A methionine in the C-terminal tail of large ribosomal subunit protein uL23 stood out at the site studied here, offering a binder a long, flexible, nonpolar side chain next to a phenylalanine. This tail and a stretch nearer the N-terminus formed most of the surface met by the starting nanobody (VHH).

Target sequence: MRAPEEVIIRPIITEKTNRLMEDLNKYVFEVHKDANKHEIKHAVEKLFGVKVKAVNTLYARPRVKRTITRRGRVYGATRGYKKAIITLDKNSKIDFMSL

Starting nanobody: QVQLVESGGGLVQPGGSLRLSCAASGFTFDDSNLDALGWFRQAPGQGLEAVAAIILDSGYLYYADSVKGRFTISRDNSKNTLYLQMNSLRAEDTAVYYCAALRYSIRRGRLVDKYWGQGTLVTVSS

Structure prediction before any mutation:
């Protein structure tokens, strides 16, 4: 079993995901590509001391884009990664801004 | 040598405005090990409070509920400077304000300071 720190890579904090946190108590993380929902639930509960009600995972595959500019061909890529949307129990919260 | 230097603090009457600046040297805001830039404050006899932050990868702007609608965080990458525009100031905004460059700590489950400024005093008093 992977260490929780290997499973949870970073929070994904955007305007959209912030609405999920505020409105639905849902938190979005980038997770290890090979992590299953059981590992993700365990890791979140252990790292943050919370109760997880649900885990949903999805992928965003990397794409290599070729863009032609005045300076020639330039490669841009959309980085692919595995996301997890974590629904916490109503009595649990995570505060990323607490120091 | 890395530094964050705050300026723009001072004495202001309630309802007034101040603009804080935070000049960074020794690093740039596109450092791959940074996740956020933020302003924090500490009032006399109180703990540290997050005021506002920019999440670097998304551009998302965070504000504490106590300052929403009154404060605006911004940055100028060409000047390597972070700003806090503070409008409609109140007595409870009196504090030392700190600029910070932050990274996410998975072990602590929160943003932690990588670099921290010396602070600038803001006093809101009649």
């Amino acid at each position: 079993m992977r260490a929780p720190e290997e499973v949870i890579i970073r929070p994904i904090i955007t305007e959209k995901t912030n609405r999920l946190m505020e409105d639905l108590n849902k938190y979005v993380f980038e997770v290890h590509k090979d992590a299953n929902k059981h590992e993700i639930k365990h890791a979140v509960e252990k790292l943050f001391g919370v109760k997880v009600k649900a885990v949903n995972t999805l992928y965003a595959r990397p794409r290599v884009k070729r863009t032609i500019t005045r300076r020639g061909r330039v490669y841009g890529a959309t980085r692919g990664y595995k996301k997890a949307i974590i629904t916490l129990d109503k009595n649990s919260k995570i505060d990323f801004m607490s120091l | 040598q890395v530094q964050l230097v705050e300026s723009g603090g001072g004495l202001v009457q309630p309802g007034g405005s101040l603009r804080l600046s935070c000049a960074a040297s020794g690093f740039t805001f596109d450092d791959s090990n940074l996740d956020a830039l933020g302003w924090f404050r500490q009032a006399p006899g109180q703990g540290l409070e997050a005021v506002a932050a920019i999440i670097l990868d998304s551009g998302y702007l965070y504000y504490a509920d106590s300052v929403k609608g009154r404060f605006t965080i911004s940055r100028d990458n060409s000047k390597n400077t972070l700003y806090l525009q503070m409008n409609s100031l109140r007595a409870e905004d009196t504090a030392v304000y700190y600029c910070a460059a932050l990274r996410y700590s998975i072990r602590r489950g929160r943003l932690v300071d990588k670099y921290w400024g010396q602070g600038t005093l803001v006093t809101v008093s009649s």

All structures and effects on binding were computed from a model of the interface, and none was measured. Residues were numbered sequentially along each chain, without an antibody numbering scheme.

In the starting complex, CDR2 lay along target R10, I13 to E15 and N18, and reached target M97 through Y62. CDR3 covered target P11, L47 and F96, among others, while framework residues F40, L48 and W116 gathered around the target's last residue, L99. Each design was made from, and compared with, the best so far, termed the baseline.

The first edit, Y60F in CDR2, was predicted to improve binding. The tyrosine had rested against target I13, T14, E15 and N18 and hydrogen-bonded to N18. Phenylalanine kept the packing without that bond, while binder R110 lost its packing against target S98. The ring thus appeared to be the useful part, perhaps because the hydrogen bond did not repay the cost of taking the hydroxyl out of water. This design became the baseline.

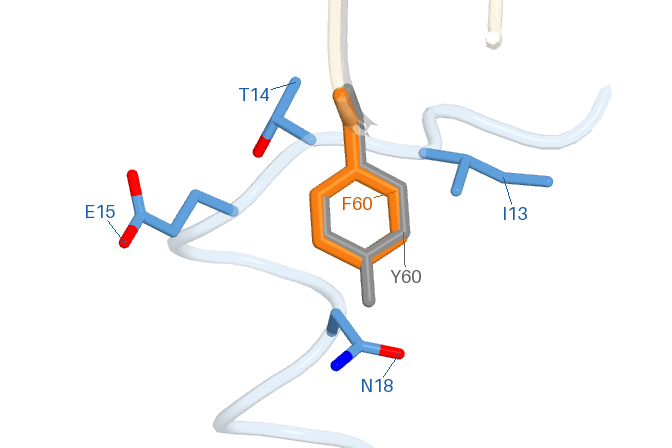
Y60F beside target I13, T14, E15 and N18, with the old side chain in gray, the new one in orange and target residues in blue. In every panel, a dashed line is a polar contact in that particular model; the text counts only contacts that most of the models share.

G109I/D113F, in CDR3, was disfavored by the calculation. Both positions had only grazed the target, whereas I109 now lay against target I8, L47 and F48, and F113 against target L99. However, binder I106 lost target E5, binder W116 lost target L99, and binder R110 gave up its hydrogen bond to the backbone of target S98. The added bulk may have displaced better contacts than it made.

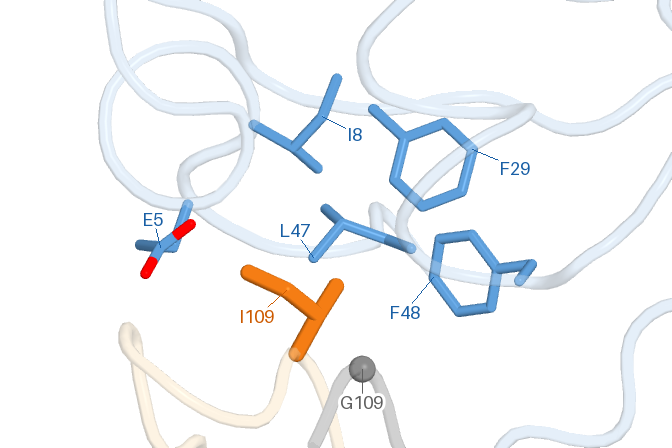
G109I with target E5, I8, F29, L47 and F48.

Predicted affinity was lower with Y104I in CDR3. Tyrosine had spanned target R10 and P11, but isoleucine reached only P11. Binder L48 and I106 also lost target L99 and E5, respectively, and binder R110 lost its hydrogen bond. A short, branched side chain seemed a poor substitute for a broad ring.

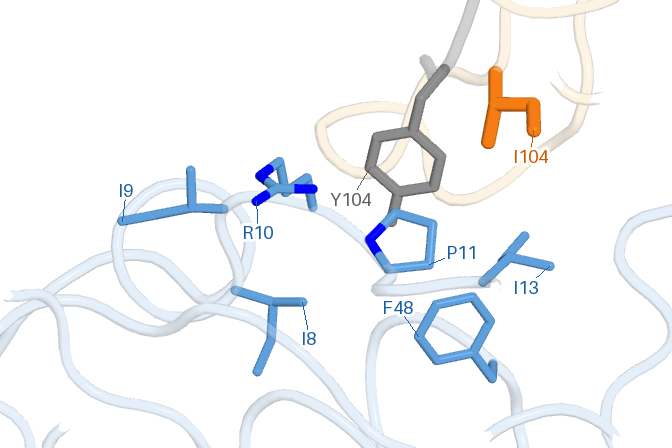
Y104I among target I8, I9, R10, P11, I13 and F48.

L111Q, also in CDR3, was predicted to impair binding severely. Leucine had formed a backbone-to-backbone hydrogen bond with target F96 and laid its side chain on target M97. The variant could not be placed reliably, so its contacts were unknown, but a polar amide would plausibly suit methionine less well.

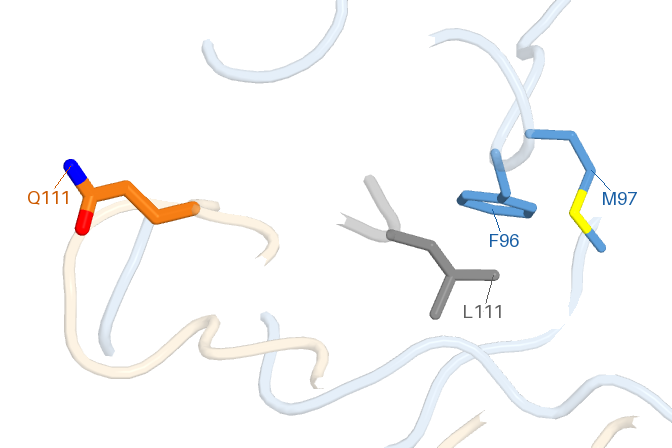
L111Q laid onto the earlier design's pose, with target F96 and M97.

The calculation strongly disfavored S58D/L111G. In CDR2, S58 had hydrogen-bonded to the backbone of target I13 and touched T14. No dependable complex emerged. Aspartate may have been awkward near target E15, another acid, and glycine removed the side chain that had met target M97, but these effects could not be separated.

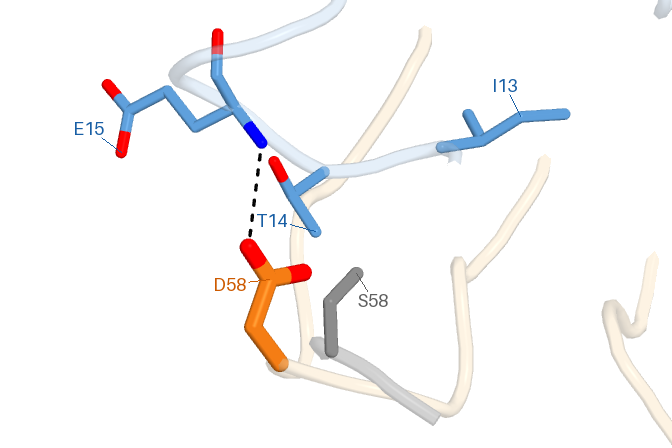
S58D with target I13, T14 and E15.

With D57E/Y62W in CDR2, predicted affinity was higher. E57 preserved the salt bridge to target R10, and W62 stayed on target M97. Although the partners were unchanged, the longer acid may have reached the arginine more comfortably, and the larger ring may have covered the methionine better. Both edits joined Y60F in the baseline.

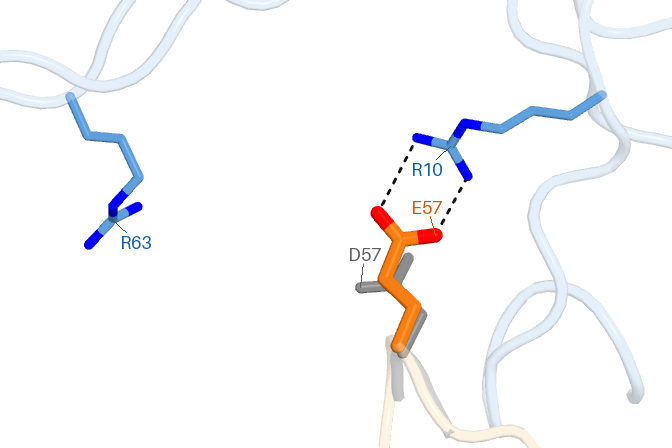
D57E with target R10 and R63.

S58M/D113E was predicted to impair binding. Methionine still touched target T14 but lost serine's hydrogen bond to the backbone of target I13, while binder position 113 remained at the fringe of target L99. The missing bond was the likelier cause, though neither edit was tested alone.

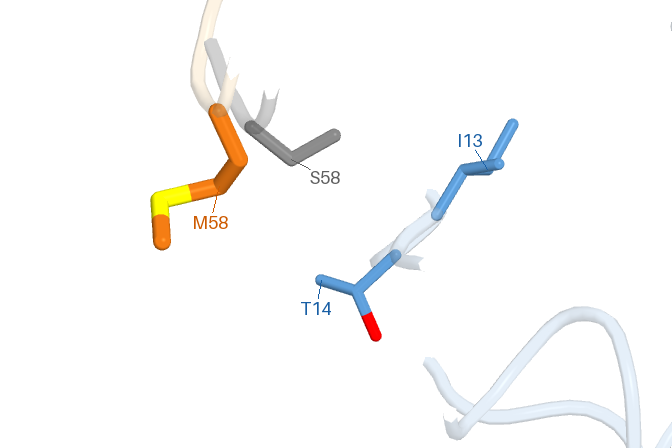
S58M beside target I13 and T14.

Predicted affinity was much lower for F60Y/G109W. Tyrosine regained the hydrogen bond to target N18. Glycine had skimmed target F48, I94, D95 and F96, yet the far larger tryptophan merely brushed F96. Binder Y104 gained target I13, but both it and binder R110 lost target F96, suggesting that the bulk had unsettled CDR3.

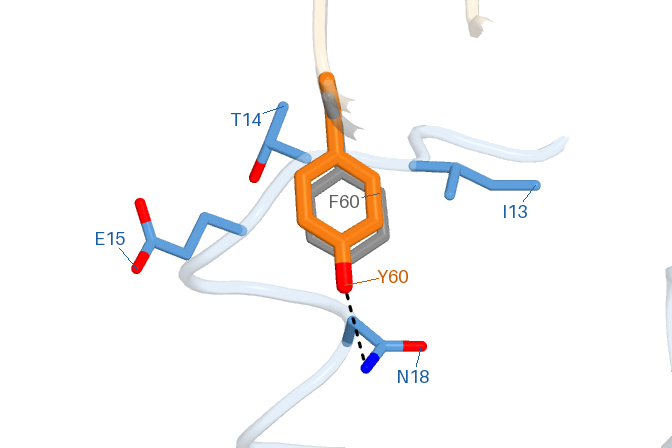
F60Y with target I13, T14, E15 and N18.

The double reversion F60Y/W62Y was heavily disfavored by the calculation. Both rings kept their packing partners, and Y60 again bonded to target N18, so the contacts did not explain the decline. The result nevertheless agreed with the earlier gains from designs carrying F60 and W62.

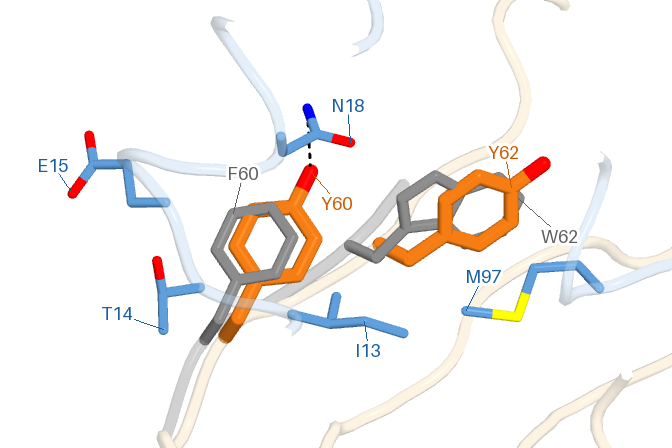
F60Y/W62Y with target I13, T14, E15, N18 and M97.

On its own, W62I was predicted to impair binding greatly. Isoleucine still met target M97, as binder A53 now did too, but a salt bridge between framework K68 and target E22 disappeared. Nonpolar character alone seemed insufficient here, and the broad face of tryptophan may also have helped to orient the nanobody.

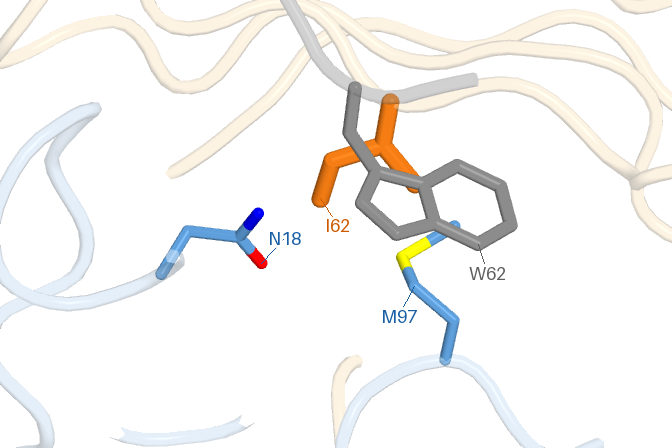
W62I near target N18 and M97.

F60I gave a far lower predicted affinity. The phenyl ring had stretched across target I13 to E15 and N18, whereas the variant found no trustworthy placement. A side chain branched close to the backbone probably could not reproduce that flat contact.

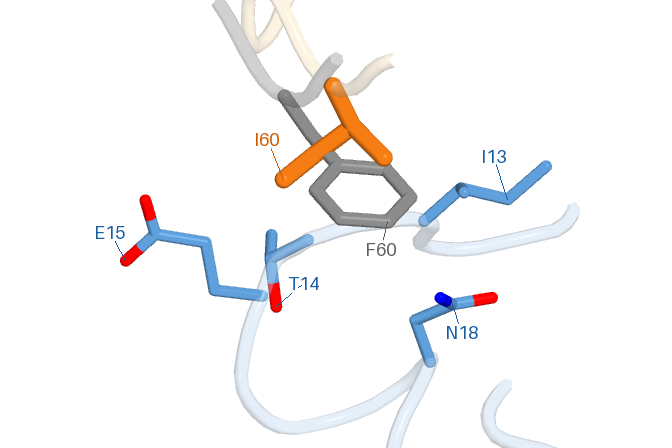
F60I with target I13, T14, E15 and N18.

The calculation disfavored F60Y/L111V. Y60 bonded to target N18 but lost I13, while V111 retained the backbone bond to target F96 and nestled against both F96 and M97. Valine thus preserved contacts at a position where glutamine had left the complex uncertain, and the return to tyrosine could have accounted for the decline.

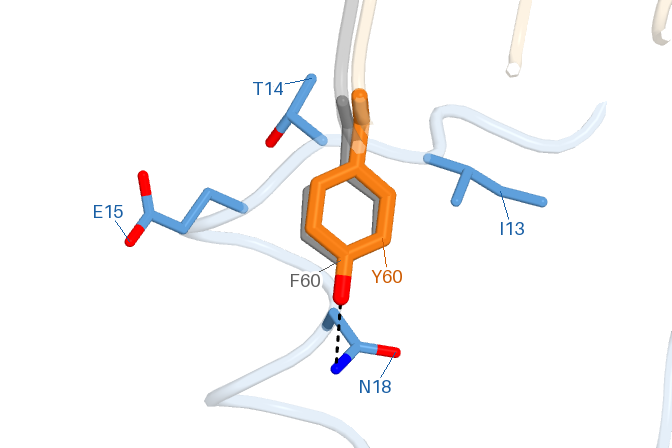
F60Y alongside target I13, T14, E15 and N18.

E57L/F60A was predicted to impair binding sharply. It removed both the acid that paired with target R10 and the ring that covered target I13 to E15 and N18. The binding arrangement was left unresolved, and either loss could have contributed.

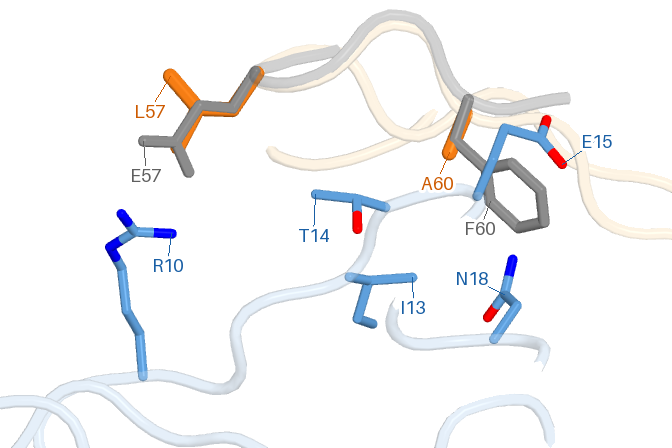
E57L/F60A with target R10, I13, T14, E15 and N18.

I55F/Y104F, spanning CDR2 and CDR3, was favored by the calculation. F55 remained on target I13, F104 kept target R10, P11 and F96, and binder I106 gained target I9. A wider nonpolar surface at position 55 or the absence of a hydroxyl at 104 may have allowed a closer fit. Neither edit was isolated, and both were carried into the baseline.

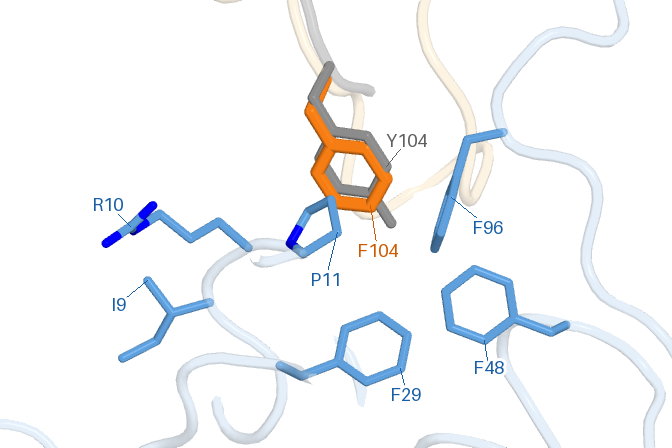
Y104F among target I9, R10, P11, F29, F48 and F96.

Predicted affinity fell steeply with S58L/F60N, for which no reliable structure of the complex was obtained. Leucine lacked serine's hydroxyl for bonding to the backbone of target I13, and the small, polar asparagine was unlikely to replace the ring over target T14 and its neighbours.

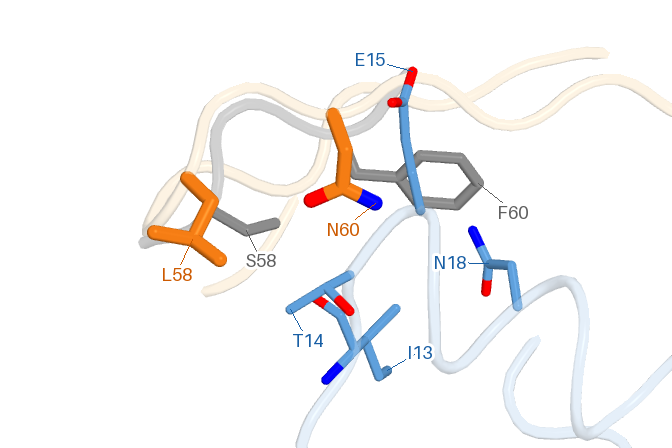
S58L/F60N with target I13, T14, E15 and N18.

F55Y/F104Y, which added a hydroxyl to each ring, was predicted to impair binding. Both residues kept their partners, and binder Y55 and A53 even gained target M97. The contacts offered no clear explanation, although partly burying polar groups against a largely nonpolar surface could have carried a cost.

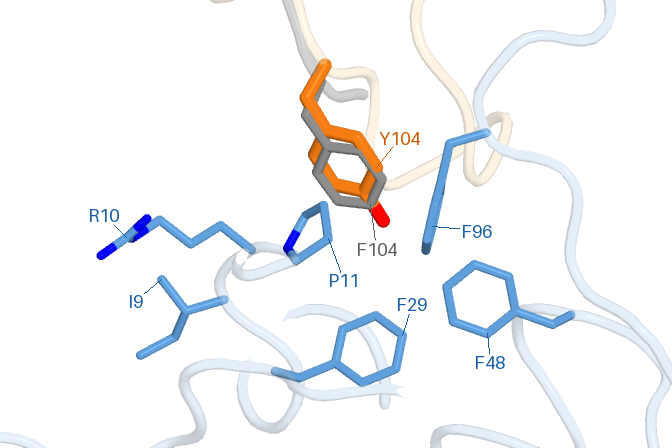
F104Y among target I9, R10, P11, F29, F48 and F96.

E57D/G109N was strongly disfavored by the calculation. N109 hydrogen-bonded to the backbone of target L47 and leaned on target F48, but D57 scarcely reached target R10, and binder R110 lost its bond to target S98. Because aspartate had formed the salt bridge in the starting design, its shorter length alone was an unlikely explanation, and a shift in the nanobody's position may have contributed.

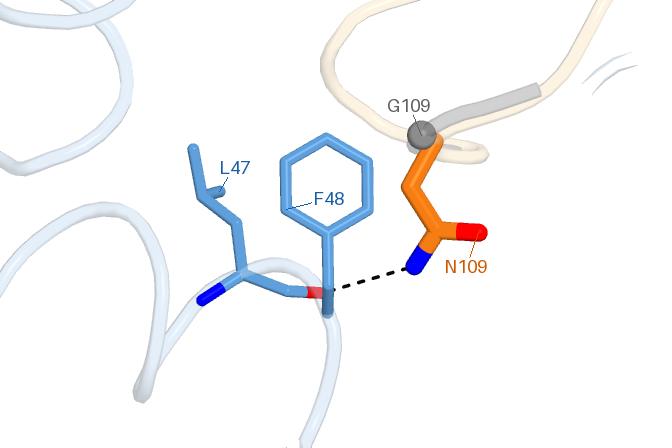
G109N beside target L47 and F48.

For F60R/L111D, predicted affinity was far lower. Charged groups replaced the ring over target I13 to E15 and the leucine against target M97. The variant could not be positioned with confidence, consistent with the expense of burying charge at either contact.

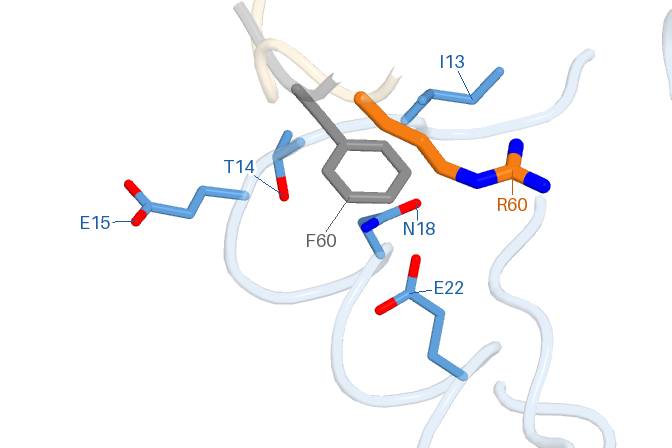
F60R with target I13, T14, E15, N18 and E22.

F60M/G109R was predicted to impair binding substantially. M60 retained target T14, E15 and N18 but lost I13. Where glycine had hardly made contact, R109 lay against target L47 and F48 and bonded to the L47 backbone, while binder I106 lost target I9. The new contacts apparently failed to offset the loss of the ring, of glycine's flexibility, or of both.

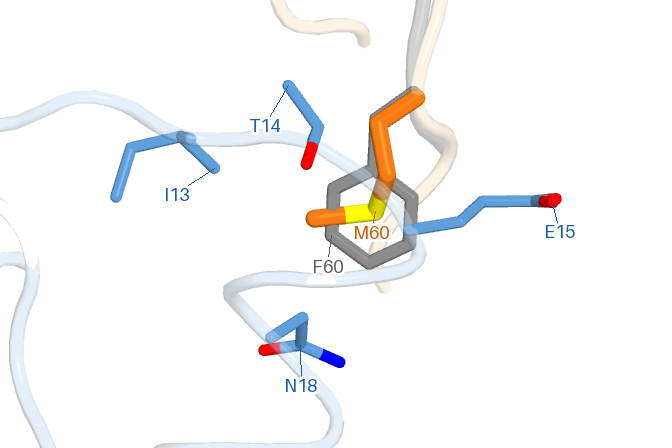
F60M with target I13, T14, E15 and N18.

The best design overall was therefore I55F/D57E/Y60F/Y62W/Y104F. Its predicted affinity was much higher than that of the starting nanobody, and its interface was modelled with confidence.

Final nanobody: QVQLVESGGGLVQPGGSLRLSCAASGFTFDDSNLDALGWFRQAPGQGLEAVAAIFLESGFLWYADSVKGRFTISRDNSKNTLYLQMNSLRAEDTAVYYCAALRFSIRRGRLVDKYWGQGTLVTVSS

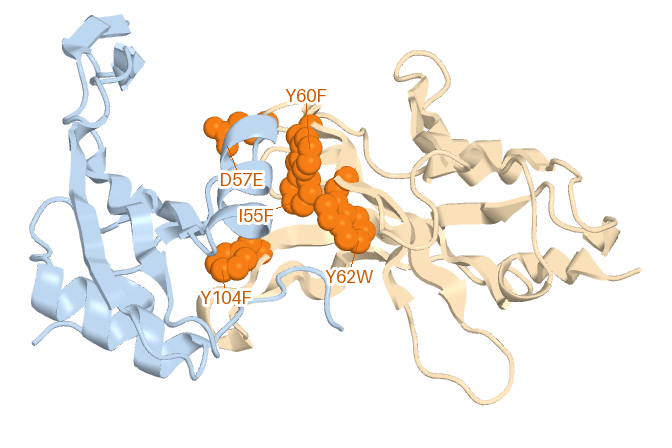
The whole final complex, with the target in pale blue, the binder in pale orange and the side chains that differ from the start as orange spheres.

Taken together, the predictions favored a binder that laid aromatic rings across this target: phenylalanine at position 60 over target I13 to E15 and N18, tryptophan at 62 on target M97, and phenylalanines at 55 and 104, supported only as a pair, against target I13 and target R10, P11 and F96, respectively. They also favored a nonpolar residue at 111, preferably leucine, covering target M97 while its backbone paired with target F96. The preferred polar anchors, judged only from combined edits, were glutamate at 57 for target R10 and serine at 58 for the backbone of target I13. Binder I106, R110, K68 and the framework residues around target L99 also carried the interface but were never varied.

The calculation disfavored non-aromatic replacements at binder positions 60, 62 and 104, ring hydroxyls at 60 or at 55 and 104 together, and designs with a polar residue or glycine at 111. Every design that replaced binder G109 also fared worse, although each carried a second edit. The predictions thus favored keeping that glycine and refining the fit of existing contacts over adding new ones at the edge of the site.